# Fitting a nanobody to a PilZ domain

The surface this nanobody covers is made mostly of beta strands, with a neighboring loop and helix along one side. It mixes hydrophobic side chains, including a tryptophan and a methionine, with several positively charged arginines. The target is a PilZ domain-containing protein from Alphaproteobacteria.

Target sequence: MRPCVNFGSNLAYSEIRREGREDVYYRARAFGPDAKQLNFIIVNISPHGLMARCDDAFETGARIRVVLPHAGTVVADVRWALGGRIGCQFERAIDLASYYELISTMVKAK

Starting nanobody: DVQLVESGGGLVHPGGSLRLSCAASGRTFSILAMGWFRQAPGKDREFVAAILWSDGGAYYADSVQGRFTISRDNDKNSVYLQMNSLKPEDTAVYYCAALLSFRSPTDPKYYDYWGRGTQVTVSS

Computed backbone of the complex, before any changes:
């Protein structure tokens, strides 16, 4: 009855769609404003943003590019960076179909 | 709809210790961070400590660094604040709070859910 995360059961789908946040551990290719590649491990993600381990320093409002499975390269605005962690909001939300494929990949990576 | 219940407050002499607990229930999978904030009479609510839910990274206000330790127990959906070397200036109502957005874990305005608070009094 629930063949995939893109499935639209009323309640479970509504909960995932509204929040959609997942705890993950996914090393992503990411690039700072100067195109420098970052050490970037995503630890939580939603269609609207992410939190990652990243030791590089950024000002609030800096833009980074993050390569995400099934969603391609997305632009993420840095909302905070402190103590080796970074919180970002995506410039454009990831469409839900791509997001469920992304989550399937990230969660299976253990 | 996350519910937070604090416990462990009380009266203690200067130099003493207390351990605060906060149990979270409801939609706890949505939590990004848990924080402790405090409010003394006549003052604004201020940041004390926060812990990231995913990996346990911790942040502390300068005034408590080295004296307080935040920790978590994922199995119990609980966060703890060990308060050592307590000072009269630590007297306040301590609030547990939950952050559900990708905003700064040290800023109370971004926290979505709050407990009712527990009183900590440090007095001779």
């Amino acid at each position: 009855m629930r063949p995939c995360v893109n499935f639209g059961s009323n309640l479970a789908y509504s909960e995932i769609r509204r929040e959609g946040r997942e705890d993950v551990y996914y090393r992503a290719r990411a690039f700072g404003p100067d195109a420098k590649q970052l050490n970037f491990i995503i630890v939580n993600i939603s269609p609207h943003g992410l939190m990652a381990r990243c030791d590089d320093a950024f000002e609030t409002g800096a833009r980074i590019r993050v390569v995400l499975p099934h969603a391609g390269t997305v632009v993420a605005d840095v909302r905070w960076a402190l103590g080796g962690r970074i919180g970002c909001q995506f410039e454009r939300a990831i469409d839900l179909a791509s997001y469920y494929e992304l989550i399937s990949t990230m969660v299976k990576a253990k | 709809d996350v519910q937070l219940v604090e416990s462990g407050g009380g009266l203690v002499h200067p130099g003493g210790s207390l351990r605060l607990s906060c149990a979270a229930s409801g939609r706890t999978f949505s939590i990004l961070a848990m924080g402790w904030f405090r409010q003394a009479p006549g003052k604004d609510r201020e940041f004390v400590a926060a812990i990231l839910w995913s990996d346990g990274g911790a942040y502390y206000a300068d005034s408590v660094q080295g004296r307080f330790t935040i920790s978590r127990d994922n199995d119990k959906n609980s966060v703890y604040l060990q308060m050592n070397s307590l000072k009269p200036e630590d007297t306040a109502v301590y609030y547990c709070a939950a952050l559900l957005s990708f905003r700064s874990p040290t800023d109370p305005k971004y926290y979505d859910y709050w407990g009712r608070g527990t009183q900590v009094t440090v007095s001779s």

Residues are numbered sequentially along each chain, not by an antibody scheme. Every structure and every effect on binding described here comes from computation rather than experiment. Each candidate is built from the best design so far and compared with it.

## CDR3, CDR2 and the strands around target Trp80

Replacing binder Arg103 with Tyr gets an unfavorable prediction for binding. Arg103, in CDR3, makes a backbone hydrogen bond to target Trp80 and sits close to the like charge of target Arg79. Tyrosine removes that charge, but the candidate has no reliable modelled pose. Simply trading the charge for an aromatic ring is apparently not enough.

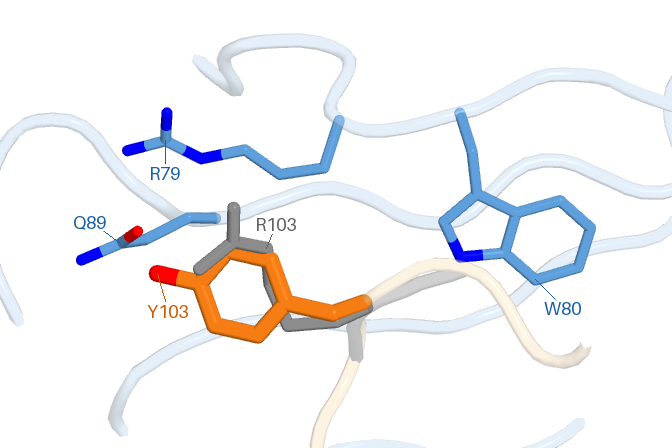
Arg103 to Tyr, laid onto the earlier pose near target Arg79 and Trp80, with the old side chain gray, the new one orange and target residues blue. Throughout, dashed lines are the polar contacts of just the one model drawn; only those that persist from model to model count as bonds in the text.

With Phe102 to Ser, the binder is predicted to bind far more weakly than the best design so far. This CDR3 phenylalanine nestles against target Arg21, Asn44, Ile45, Ser46, Gly49, Leu50 and Met51, while its backbone hydrogen bonds to target Trp80. The serine version cannot be placed with confidence, probably because a small polar side chain leaves the ring's space empty.

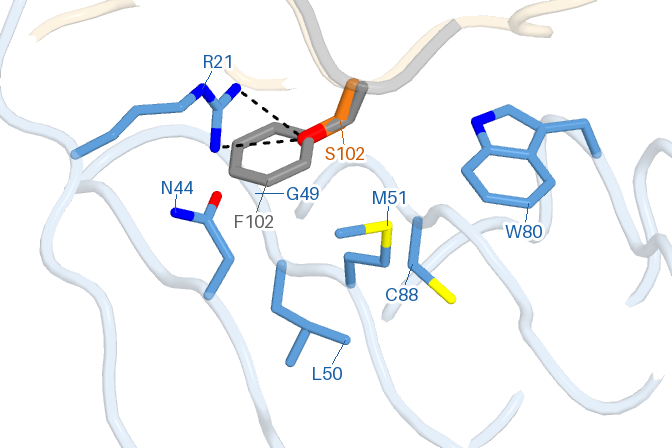
Phe102 to Ser among target Asn44, Gly49, Leu50, Met51 and Trp80.

In the Tyr59 to Met candidate, predicted recognition of the target is much poorer. Binder Tyr59, in CDR2, rests on target Leu82 and hydrogen bonds to its backbone. Methionine is hydrophobic but flexible, and lacks both ring and hydroxyl. Any of these differences could matter, and no dependable pose emerges to tell them apart.

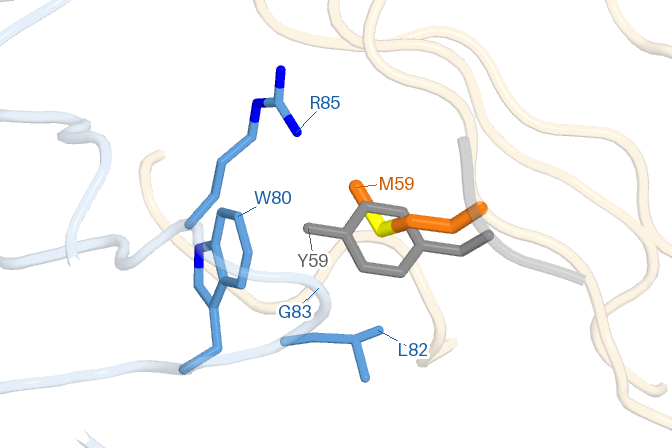
Tyr59 to Met beside target Leu82, Gly83 and Arg85.

Following Tyr59 to Leu, the complex shows impaired binding in the model, though less severely than with methionine. Leucine could suit a hydrophobic neighbor like target Leu82, but it cannot supply the tyrosine's hydrogen bond, which may matter in this version of the binder. Again the pose is too uncertain to read new contacts.

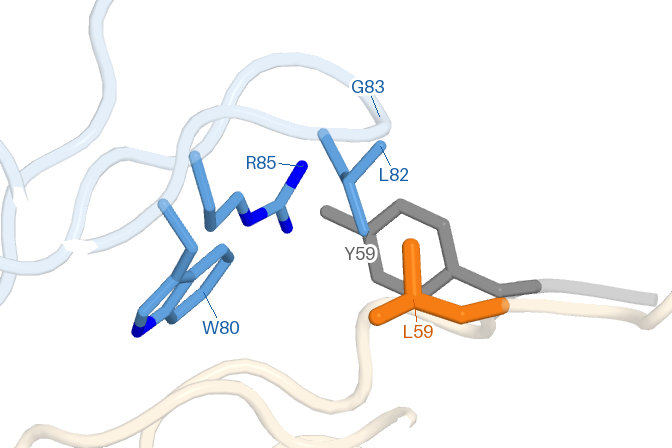
Tyr59 to Leu beside target Trp80, Leu82 and Arg85.

Introduced into this binder, Arg103 to Glu greatly improves predicted binding. Where arginine faced a like charge, glutamate lies against target Arg79 and forms a salt bridge with it, keeping the backbone hydrogen bond to target Trp80. Turning repulsion into attraction likely explains why it helps when tyrosine does not. Although binder Asp55 loses its salt bridge to target Arg53, this becomes the best design so far, and Glu103 carries forward.

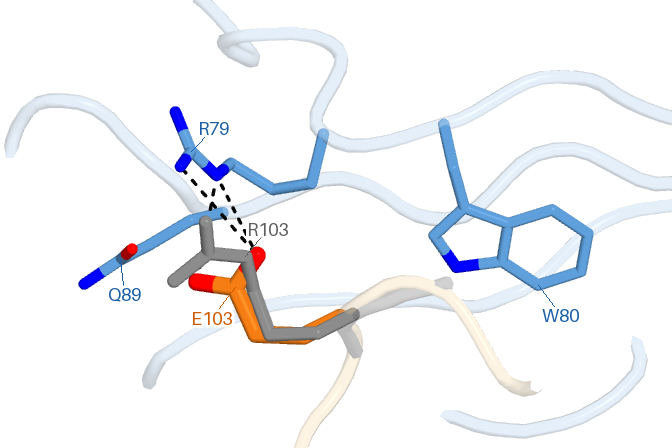
Arg103 to Glu next to target Arg79, Trp80 and Gln89.

For Pro105 to Ala, the computed verdict on binding is strongly unfavorable. Binder Pro105 lies against target Trp80, whereas the alanine candidate yields no trustworthy pose. Proline rings pair well with aromatic faces and also restrict the backbone, so the replacement may cost both a contact and the shape of CDR3.

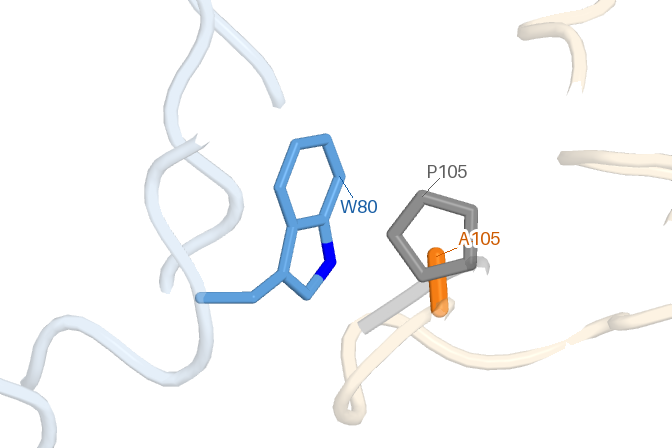
Pro105 to Ala beside target Trp80.

The Tyr59 to Asn candidate is expected to bind much more weakly than the best design so far. Binder Asn59 still touches target Leu82, but the hydrogen bond to that residue's backbone is gone and the nanobody shifts position. A short polar amide seems a poor partner for leucine, and it does not take over the hydroxyl's job.

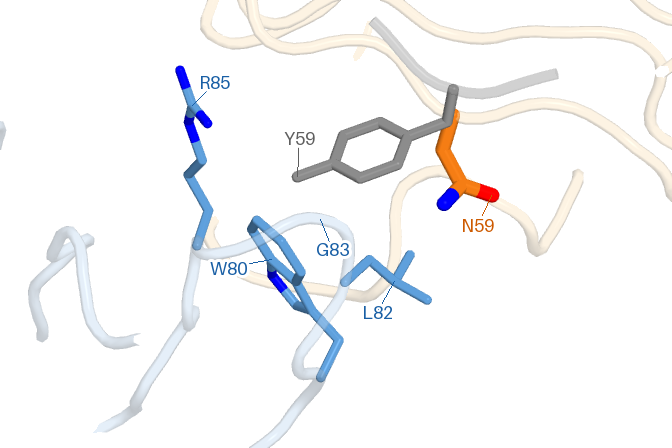
Tyr59 to Asn near target Leu82, Gly83 and Arg85.

With Ser54 to Arg and Ser104 to Gly together, modelled recognition is far poorer. In CDR2, Ser54 only grazes target Asp23, Val43 and Met51, while the new arginine presses against Asp23 and makes a salt bridge. In CDR3, Ser104 sits against target Trp80, and glycine nearly loses that contact. Lost packing, a looser loop or the arginine's bulk could be responsible, and the two replacements cannot be separated. A new salt bridge evidently does not guarantee a gain.

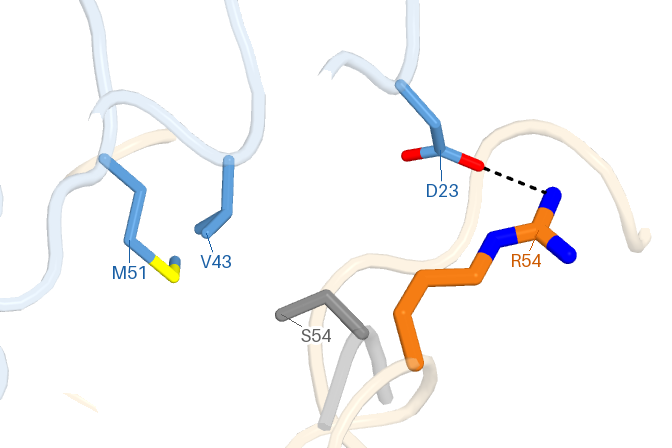
Ser54 to Arg near target Asp23, Val43 and Met51.

## The side facing target Arg18 and Arg21

Following Asp112 to Gly, predicted binding is essentially unchanged. Neither residue keeps a steady contact with the target from this CDR3 position, which probably explains the tolerance. Elsewhere, the salt bridge between binder Asp55 and target Arg53 returns. Asp112 stays.

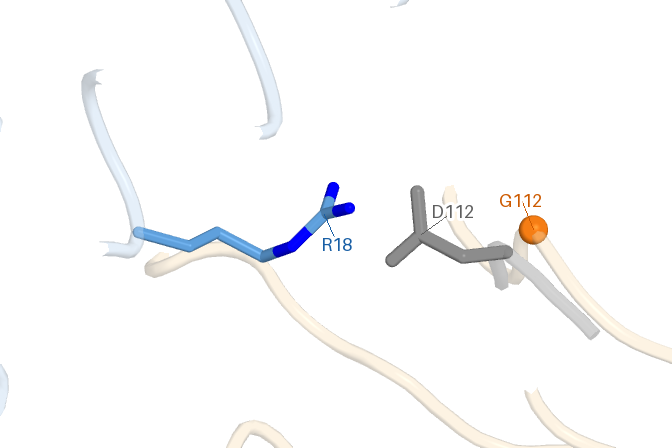
Asp112 to Gly, shown with target Arg18.

In CDR1, Ser30 to Asp has no appreciable effect on computed binding. Both residues hydrogen bond to target Arg21 through the backbone, and the added negative charge finds no salt bridge among the nearby arginines. Binder Asp55 again regains target Arg53, and Ser30 stays.

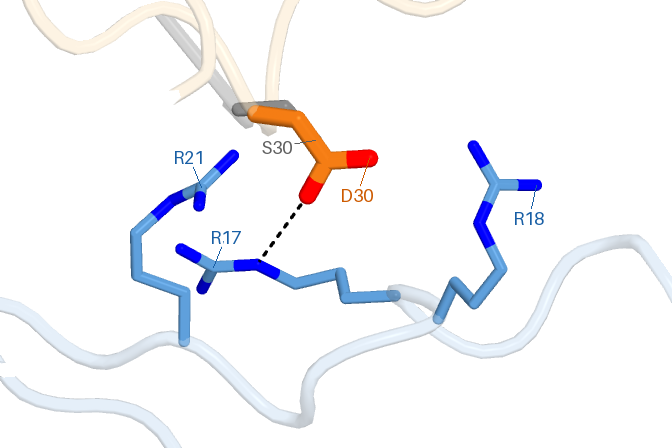
Ser30 to Asp near target Arg17, Arg18 and Arg21.

The prediction for Leu100 to Asn is neutral. Binder Leu100, in CDR3, has a backbone hydrogen bond to target Arg21, while asparagine makes no lasting contact. That bond appears dispensable, or is offset as binder Asp55 once more pairs with target Arg53. Leu100 is kept.

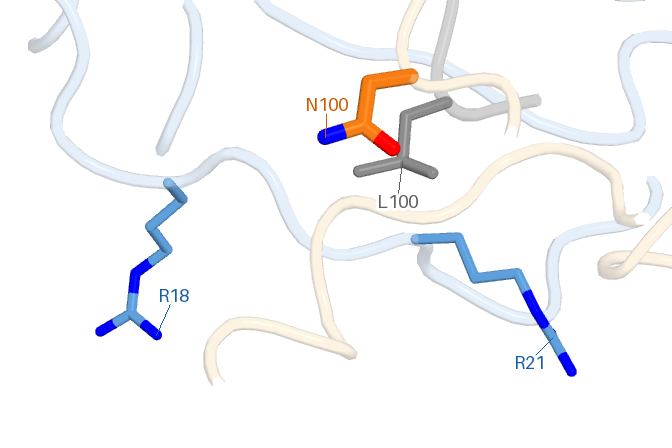
Leu100 to Asn near target Arg18 and Arg21.

With Leu32 to Asn, the binder is predicted to bind more strongly than the best design so far. The CDR1 leucine leans on target Arg21 and Asn44, whereas asparagine hydrogen bonds to Asn44, plausibly a better match for that polar amide. The surroundings adjust too: binder Phe29 gains a backbone hydrogen bond to target Arg21 as binder Ser30 and Leu100 lose theirs, and binder Ser54 settles against target Asn44. The bridge from binder Asp55 to target Arg53 also returns, though it has done so in neutral candidates and is unlikely to explain the gain alone. Asn32 carries forward alongside Glu103.

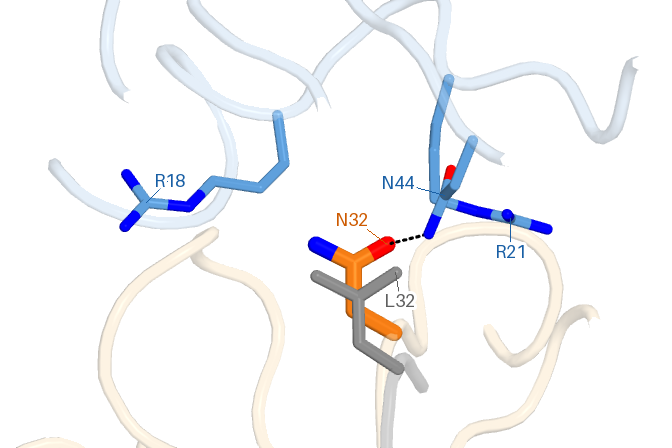
Leu32 to Asn beside target Arg18, Arg21 and Asn44.

## CDR2 and CDR1, from target Arg85 to Asp23

In the Asp55 to Trp candidate, predicted recognition is much poorer. Binder Asp55 forms salt bridges with target Arg53 and Arg85, and tryptophan trades both for contact with target Val43. The pose moves, so that binder Ser54 gains a hydrogen bond to target Asp23, but both it and binder Asn32 lose their contacts with target Asn44. A large neutral ring seems ill suited to a spot served by a compact acid.

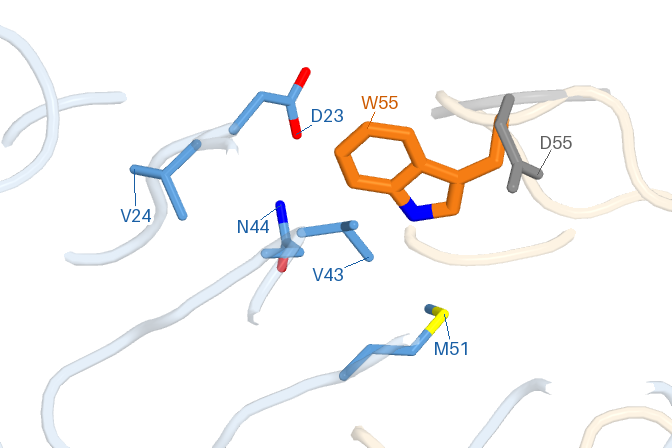
Asp55 to Trp, with the old binder laid onto the new pose near target Asp23, Val43, Asn44 and Met51.

Following Phe29 to Arg and Leu52 to Phe together, the complex shows impaired binding in the model. Binder position 29 keeps its backbone hydrogen bond to target Arg21, and Phe52 in CDR2 touches target Met51, Trp80 and Arg85, just as leucine does. Binder Pro105 picks up target Leu82, while binder Tyr59 loses its hydrogen bond there. The larger ring may nudge its neighbors, or the added positive charge may be unwelcome near the target's arginines, but neither replacement is tested alone.

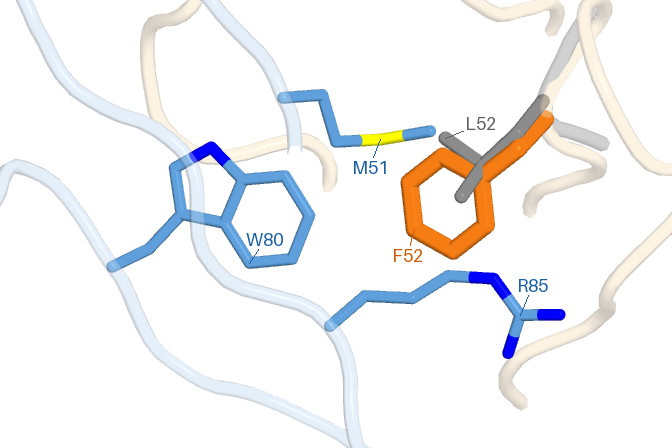
Leu52 to Phe against target Met51, Trp80 and Arg85.

On its own, Phe29 to Met leaves predicted binding about where it is. The hydrogen bond to target Arg21 persists, as it does with arginine at this position, which makes sense for a contact made through the binder's backbone. Phe29 remains.

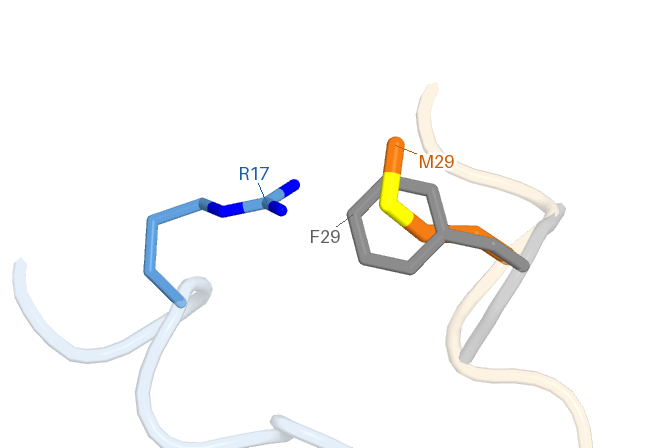
Phe29 to Met near target Arg17.

For Ser54 to Gly combined with Tyr59 to Leu, the computed call on binding is favorable. Binder Ser54 rests on target Asn44, whereas glycine makes a backbone hydrogen bond to target Asp23. Binder Leu59 keeps the contact with target Leu82 without the tyrosine's hydrogen bond. Binder Asp55 now nestles against target Val43 and Arg85, while binder Leu52 lets go of target Trp80 and Arg85. Glycine's flexibility may let CDR2 reseat in a way that suits leucine, which was unfavorable alone in the starting design. Other positions have changed since then, however, so neither replacement can take the credit. Both are kept.

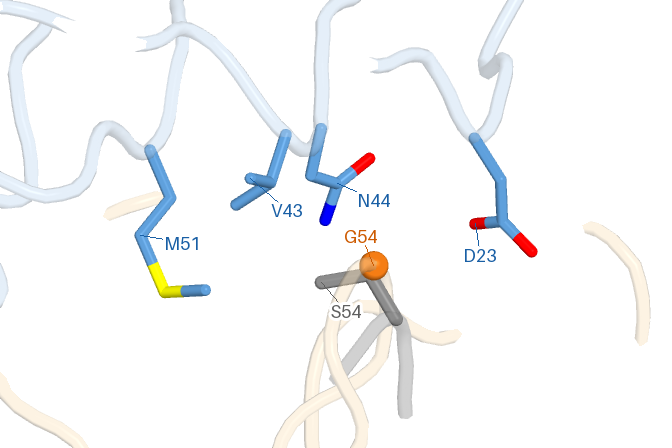
Ser54 to Gly near target Asp23, Val43, Asn44 and Met51.

## The whole interface

That last candidate is the best overall, combining Leu32 to Asn, Ser54 to Gly, Tyr59 to Leu and Arg103 to Glu. Its interface is modelled with confidence, and it is predicted to bind far better than the starting nanobody.

Final nanobody: DVQLVESGGGLVHPGGSLRLSCAASGRTFSINAMGWFRQAPGKDREFVAAILWGDGGALYADSVQGRFTISRDNDKNSVYLQMNSLKPEDTAVYYCAALLSFESPTDPKYYDYWGRGTQVTVSS

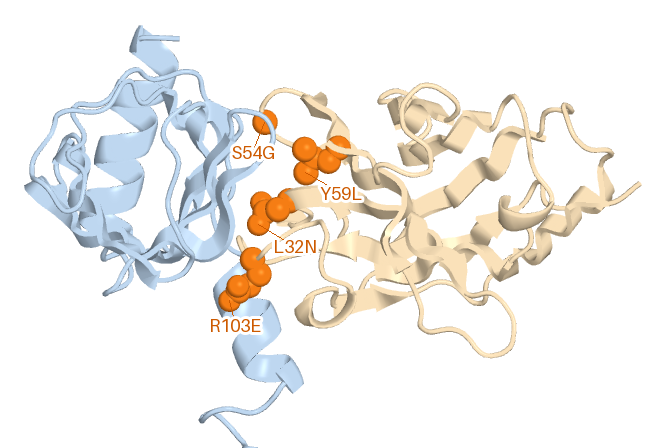
The final complex, with the target pale blue, the binder pale orange and the side chains that differ from the start as orange spheres.

The predictions favor a hydrophobic core in CDR3, with binder Phe102 filling the space by target Ile45, Leu50 and Met51, and binder Ser104 and Pro105 against target Trp80. Around it, they favor acids that actually reach the target's arginines: Glu103 for target Arg79, and Asp55 for target Arg53 and Arg85. Target Asn44 prefers a hydrogen-bonding partner such as binder Asn32. Target Leu82 is served by tyrosine at binder position 59, or by leucine in the final setting, where Gly54 reaches target Asp23. Binder positions 29, 30, 100 and 112 each tolerate the single replacement tried.

The same predictions argue against shrinking Phe102 or Pro105, facing target Arg79 with a positive charge or a tyrosine, putting a bulky neutral residue at binder position 55, and using methionine or asparagine at binder position 59.